Biochemist: The target is the hydrogenase maturation factor HypA from Eubacteriales: MRLHEISIMESTIDIVLKKAEECNFKTIRKVTLKIGELSGVMDEALRFAFNELKNYSMLKDAELCIDKIKARAYCKNCDINYDIDHFNKLCPICAGFPAKIVSGYELYLYSIEGE

The starting binder is a nanobody, numbered sequentially rather than by an antibody scheme: QVQLVESGGALVQPGGSLRLSCAASGFTSNINEMRWYRQAPGKEREWVAAITRTMDTKTYEDSVKGRFTISRDDARNTVYLQMNSLKPEDTAVYYCAALAFAFDQKRIILKVYEHWGQGTQVTVSS

Folding the sequences together gives this model.
Amino acid sequence: MRLHEISIMESTIDIVLKKAEECNFKTIRKVTLKIGELSGVMDEALRFAFNELKNYSMLKDAELCIDKIKARAYCKNCDINYDIDHFNKLCPICAGFPAKIVSGYELYLYSIEGE
Amino acid sequence: QVQLVESGGALVQPGGSLRLSCAASGFTSNINEMRWYRQAPGKEREWVAAITRTMDTKTYEDSVKGRFTISRDDARNTVYLQMNSLKPEDTAVYYCAALAFAFDQKRIILKVYEHWGQGTQVTVSS
């Protein structure tokens, strides 16, 4: 079950280390991911994977920051944006299906902070 | 800098297909994610699809899922949007965007910044 998040973190750490070397960072202090609420990725599993995989010297003391992106939808009938989740995507006014999902599917490496 | 040039926009009939291209140049090794947006006349720009390098993940806005496919050719530094079963409501200027790493002013934080193309017009009408 958590193998998905381990694979994501392995890929992410490979990119972090590659960019840190290219930029001549000596240490990495913080890594920030942006993760949408609809991505299906569990924060706790990502944090566990990060702690297991950061044994490299540059990441030894690094913090993982997860910036969750709110899941939101647009109702064309009511012309509003509104919060949604996995279980309920219906408009709170008309109970209609949303015309589009505005945000919530994000899953990417946002920043690397080092020195 | 990263520069983006969209192409492939055209006039097509409903039910037709079209492939858009977004060619990237400049510091393309810093690109972390490529996105397609669209803007219909008098409307806000809306996200359509994304392809991320980090997880090699493709995502789509619900109204285009199953009809549109985003893909990447790393050798050409180009991202494509294959659009099938086109509808009049798909009429818009389509923009390519890239999230690319760059240093902040103090060179302490390497983070993503957005870069935009100029857009390509897609018109779906009989």

Where does it sit?

Structural biologist: Its CDR3 pairs backbone to backbone with the target's strand from Y110 to G114 and reaches target K19, C23 and F25. CDR1 meets target K19 and L109, CDR2 meets target I8 and Y105, and the framework lies against target K100 and I101. These structures and all effects on binding are a prediction model's presumably sensible guesses, not measurements.

Biochemist: The first trial is N32F/T54Y. What happens?

Structural biologist: In CDR1, N32 hydrogen bonds to the backbone of target L109, while T54 in CDR2 grazes target S11, T12 and I15. The pair gives a large predicted loss, with no reliable placement of the binder. Two aromatic rings may crowd the site, and phenylalanine cannot make asparagine's hydrogen bond, but neither change can be blamed alone.

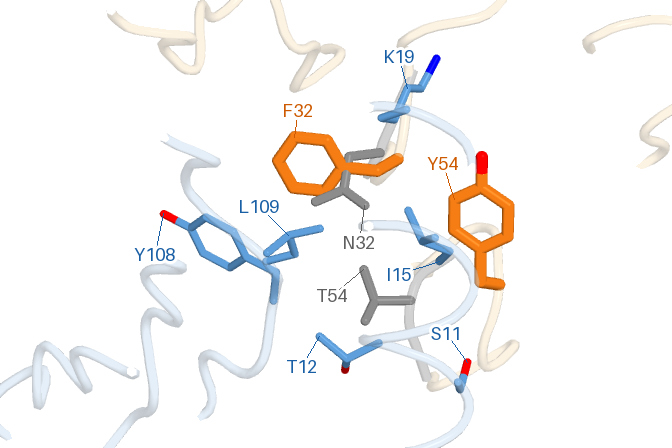
N32F/T54Y is laid onto the earlier pose near target I15 and L109, with old side chains gray, new ones orange and target residues blue. Here and below, any dashes link polar atoms that lie close in one sampled model; the text counts only contacts that most of the models share.

Biochemist: What about T52F/T54E?

Structural biologist: Both are in CDR2, where T52 brushes target L107 and Y108, and T54 skims the target's helix. This variant is expected to be a far weaker binder. Its pose is uncertain, so added bulk at 52 and an ill-placed charge at 54 are only possible explanations.

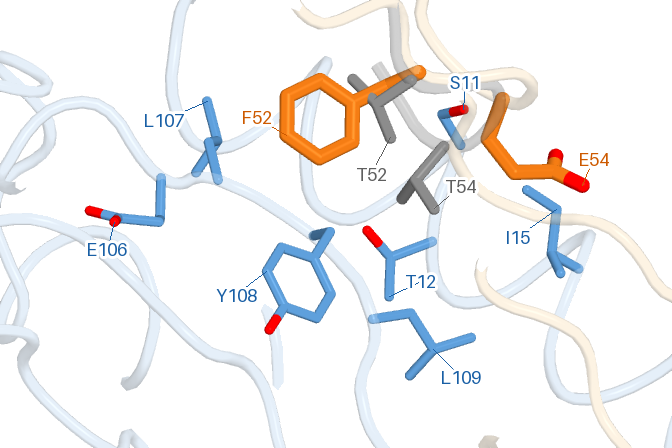
T52F/T54E is overlaid on the earlier pose beside target I15, L107 and Y108.

Biochemist: And M55Y/L110V?

Structural biologist: M55 in CDR2 rests on target I8. L110 in CDR3 nestles among target K19, C23, F25 and I112, pairing with the backbone of the last. A loss is predicted, and no dependable pose emerges. Valine may be too short for that pocket, or tyrosine too bulky by the helix.

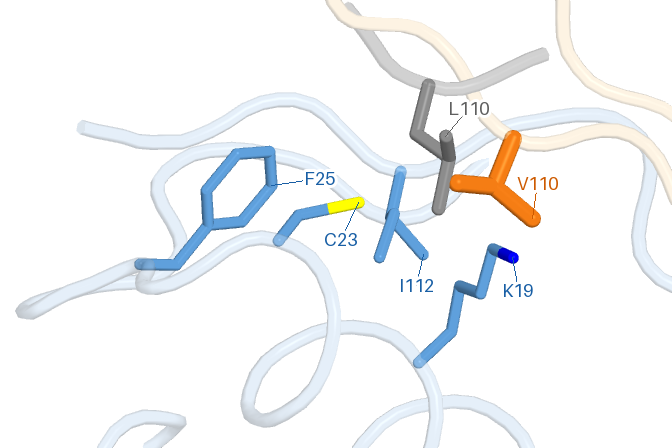
L110V is shown with target K19, C23, F25 and I112.

Biochemist: How does I108G fare?

Structural biologist: I108 in CDR3 makes a backbone hydrogen bond with target G114. The change brings a predicted gain and enters the working design. Glycine keeps that bond, and its flexibility may let the loop settle with less strain. The contacts themselves don't explain the gain, since some packing on target Y105 and K100 disappears.

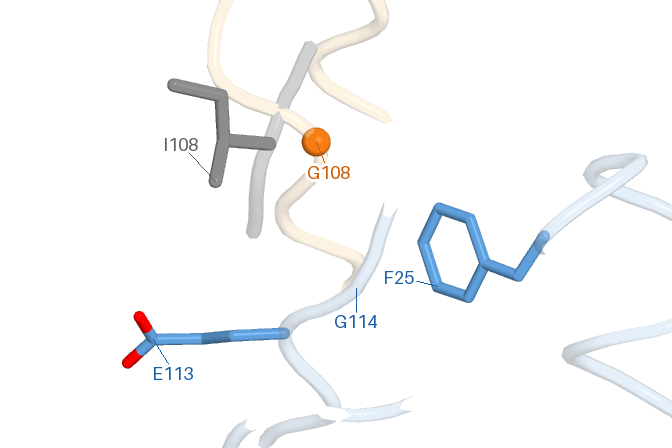
I108G appears beside target F25, E113 and G114.

Biochemist: What does M55Q/F103T do?

Structural biologist: Binder M55 touches target I8, and F103 in CDR3 covers target C23 and F25. The predicted loss is large. Q55 still reaches target I8, but T103 has no lasting contact, and the pose shifts, bringing binder F101 against target I112. Uncovering the hydrophobic patch is a plausible cause, though the glutamine may contribute.

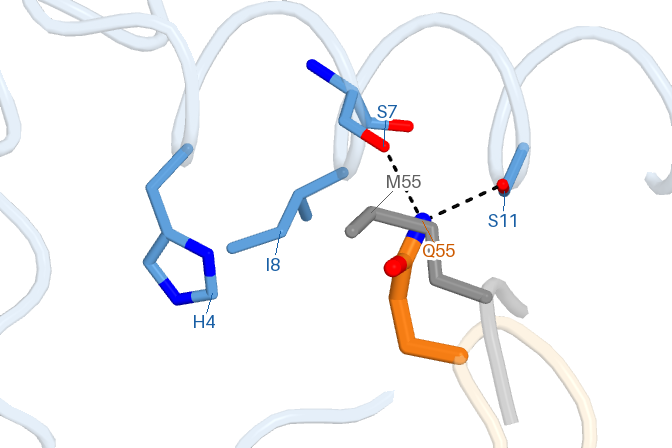
M55Q is drawn with target H4, S7, I8 and S11.

Biochemist: And L99F by itself?

Structural biologist: L99 in CDR3 leans on target Y108. With phenylalanine there, the nanobody is expected to be a weaker binder. The ring finds no stable partner, and binder F101 loses touch with target K19. A larger, flatter side chain probably fits this space poorly.

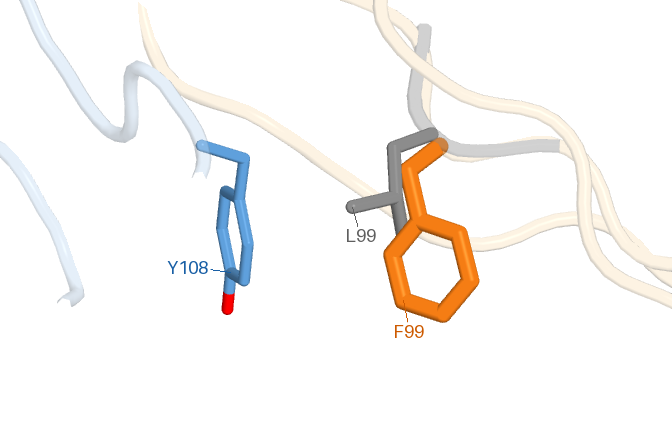
L99F is shown next to target Y108.

Biochemist: What comes of V112P?

Structural biologist: V112 in CDR3 contacts target Y108 and Y110 and pairs with the latter's backbone. Proline brings a large predicted loss and leaves the pose unresolved. It lacks an amide hydrogen and restricts the backbone, so it likely disrupts the strand pairing.

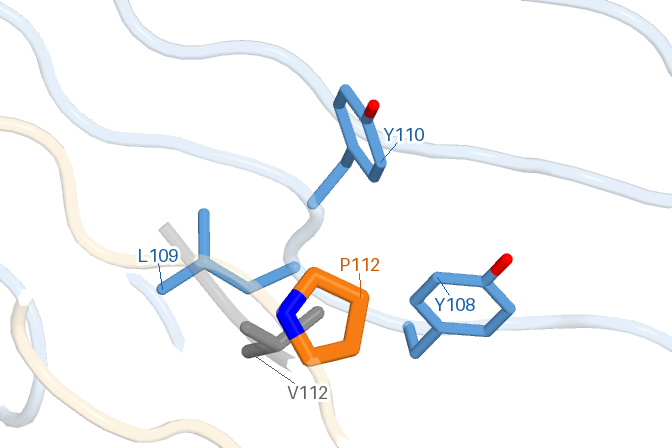
V112P appears with target Y108, L109 and Y110.

Biochemist: F101Y adds a hydroxyl. With what effect?

Structural biologist: F101 in CDR3 lies against target K19 and L109. The result is a predicted loss. Tyrosine keeps both contacts and adds a hydrogen bond to the backbone of target L109, so the contacts alone don't explain it. Perhaps stripping water from the hydroxyl costs more than the bond returns.

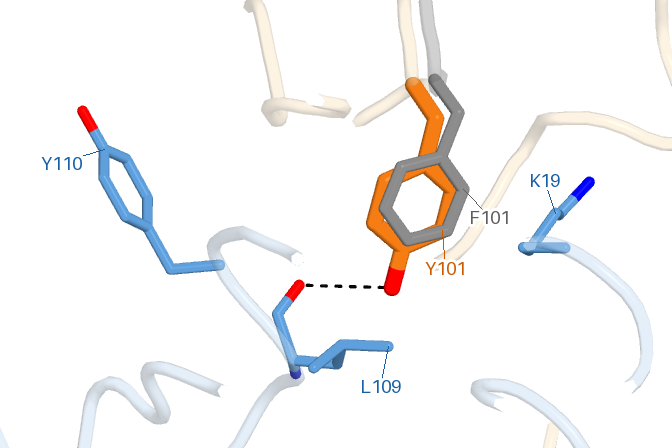
F101Y is drawn beside target K19, L109 and Y110.

Biochemist: How about E33D/F103I?

Structural biologist: E33 in CDR1 rests against target Y108, and binder F103 against target C23 and F25. Predicted binding is about the same, so the working design stays. The shorter D33 hardly reaches the tyrosine, while I103 still covers its patch, suggesting that an aromatic ring is optional there. New contacts with target L109 and R29 elsewhere could be masking a cost.

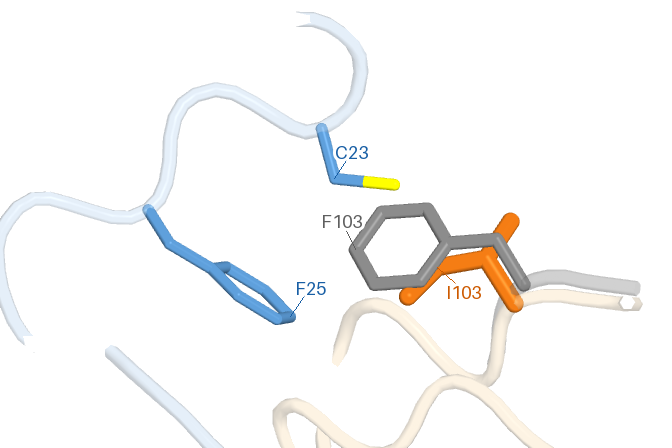
F103I is shown with target C23 and F25.

Biochemist: What happens with T57Y?

Structural biologist: T57 in CDR2 only grazes target L107. This variant is expected to be a stronger binder and becomes the working design. Y57 packs against target L107 and hydrogen bonds to the backbone of target S39, while binder T59 regains target Y105. Tyrosine seems to span a gap that threonine cannot.

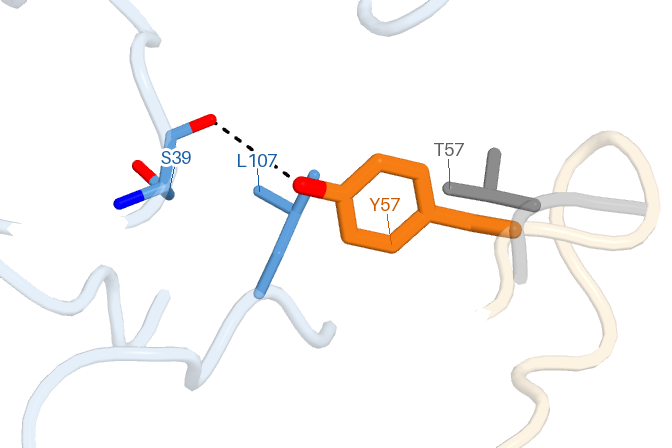
T57Y appears near target S39 and L107.

Biochemist: And L99M?

Structural biologist: This again replaces the binder's leucine against target Y108, and a large loss is predicted. Methionine still touches that ring, so the contacts offer no explanation. Taken with L99F, it suggests that leucine's branched shape matters beyond its hydrophobicity.

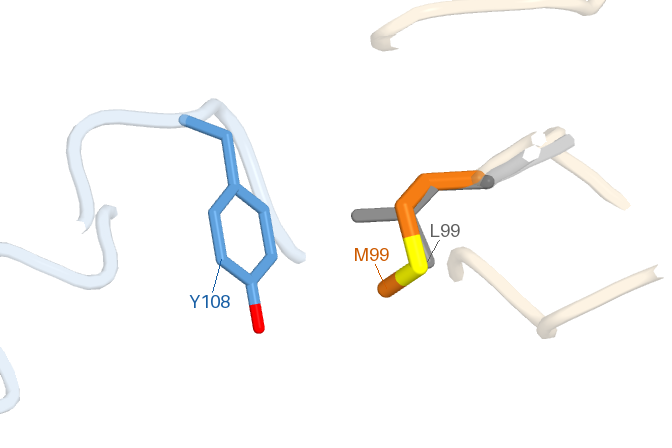
L99M is drawn beside target Y108.

Biochemist: What does R53Q do?

Structural biologist: R53 in CDR2 lies on target I15. Predicted binding is essentially unchanged, and arginine stays. Q53 makes no persistent contact, but binder T54 now meets target I15, which may compensate.

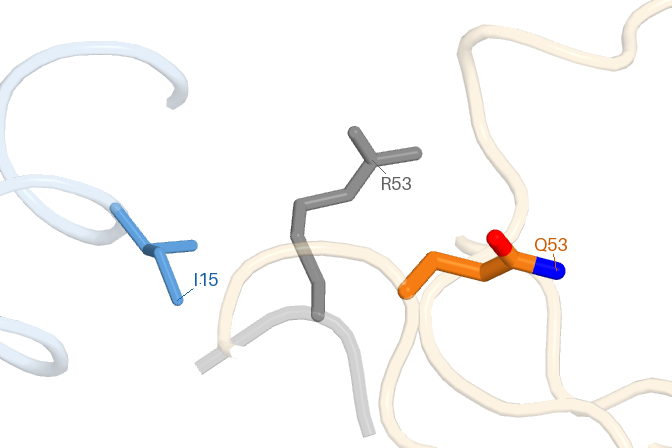
R53Q is shown near target I15.

Biochemist: How does Y57Q compare?

Structural biologist: Binder Y57 engages target L107 and the backbone of target S39. Glutamine gives a predicted loss. It holds neither contact, and packing on target Y105 and Y108 also slips, although binder T54 gains contacts on the helix. As with threonine, a smaller polar side chain apparently cannot do the ring's job.

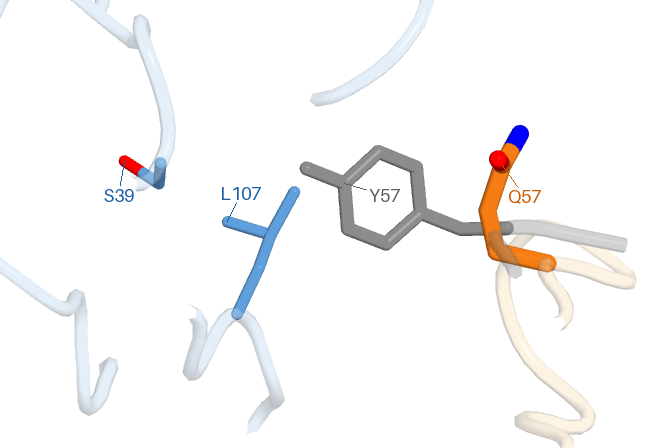
Y57Q appears with target S39 and L107.

Biochemist: What about T54I/F103L?

Structural biologist: Binder T54 lightly brushes target I8, S11, T12 and I15, and binder F103 covers target C23 and F25. Together the changes yield a predicted gain, and both join the working design. I54 packs against target I8 and Y108, and L103 retains the patch. Elsewhere, binder R107 gains a backbone hydrogen bond to target R29, and binder K43 is no longer near the like charge of target K76. Isoleucine plausibly fills a hydrophobic gap between helix and strand, but the credit belongs to the pair.

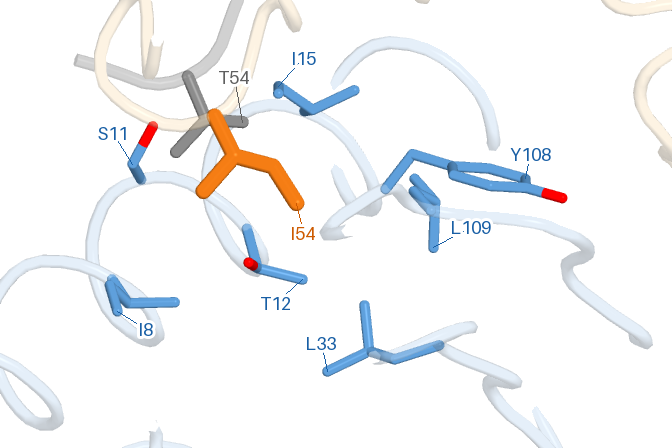
T54I is drawn among target I8, I15, L33, Y108 and L109.

Biochemist: And R107E/L110Q?

Structural biologist: R107 in CDR3 has that bond to target R29. Binder L110 sits against target K19, C23 and I112 while pairing with the strand. The variant is expected to be a much weaker binder, and it has no trustworthy pose. A polar amide in leucine's pocket is a likely problem, though the charge reversal may also matter.

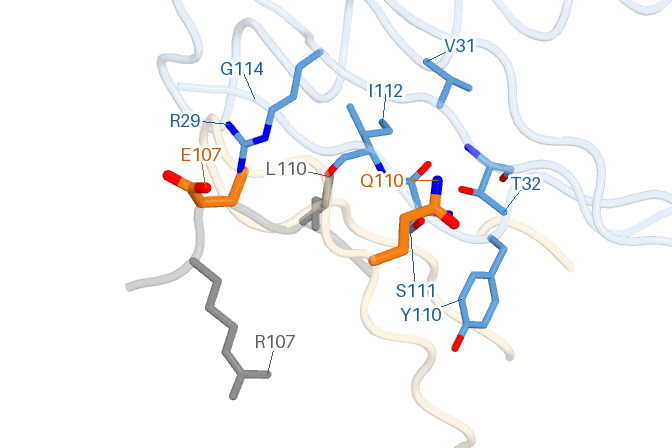
R107E/L110Q is laid onto the earlier pose near target R29, Y110 and I112.

Biochemist: Which design is best overall?

Structural biologist: The one carrying T54I/T57Y/F103L/I108G, with a confidently modelled interface and a large predicted gain over the start: QVQLVESGGALVQPGGSLRLSCAASGFTSNINEMRWYRQAPGKEREWVAAITRIMDYKTYEDSVKGRFTISRDDARNTVYLQMNSLKPEDTAVYYCAALAFALDQKRGILKVYEHWGQGTQVTVSS

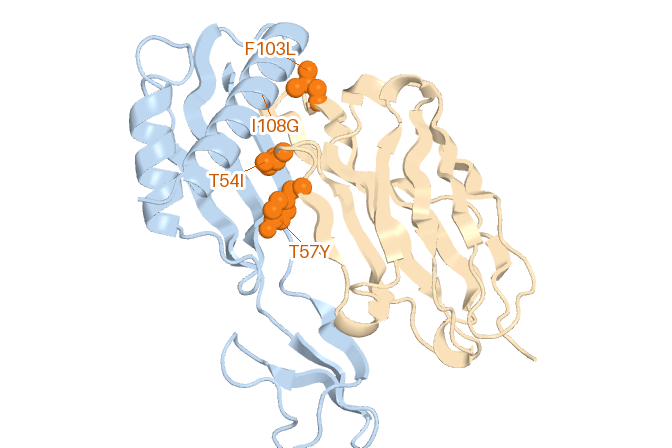
The whole final complex shows the target in pale blue, the binder in pale orange and the changed side chains as orange spheres.

Biochemist: So what does this target want from a binder?

Structural biologist: The predictions favor a CDR3 that extends the target's sheet, with binder positions 108, 110 and 112 pairing with target G114, I112 and Y110. Glycine suits the first, while leucine and valine remain at the other two.

Around that strand they favor well-fitted hydrophobic side chains on the binder: leucine at 99 against target Y108, phenylalanine at 101 against target K19 and L109, and leucine or a similar residue at 103 over target C23 and F25. In CDR2 they favor tyrosine at 57 reaching target L107, and probably isoleucine at 54 between target I8 and Y108.

They argue against proline at binder position 112, reshaping the leucine at 99, a hydroxyl at 101 and smaller polar residues at 57. Less certainly, because those changes come in pairs, they also disfavor aromatic bulk at 32, 52, 54 or 55, negative charge at 54, polarity at 103, and a shorter or polar side chain at 110.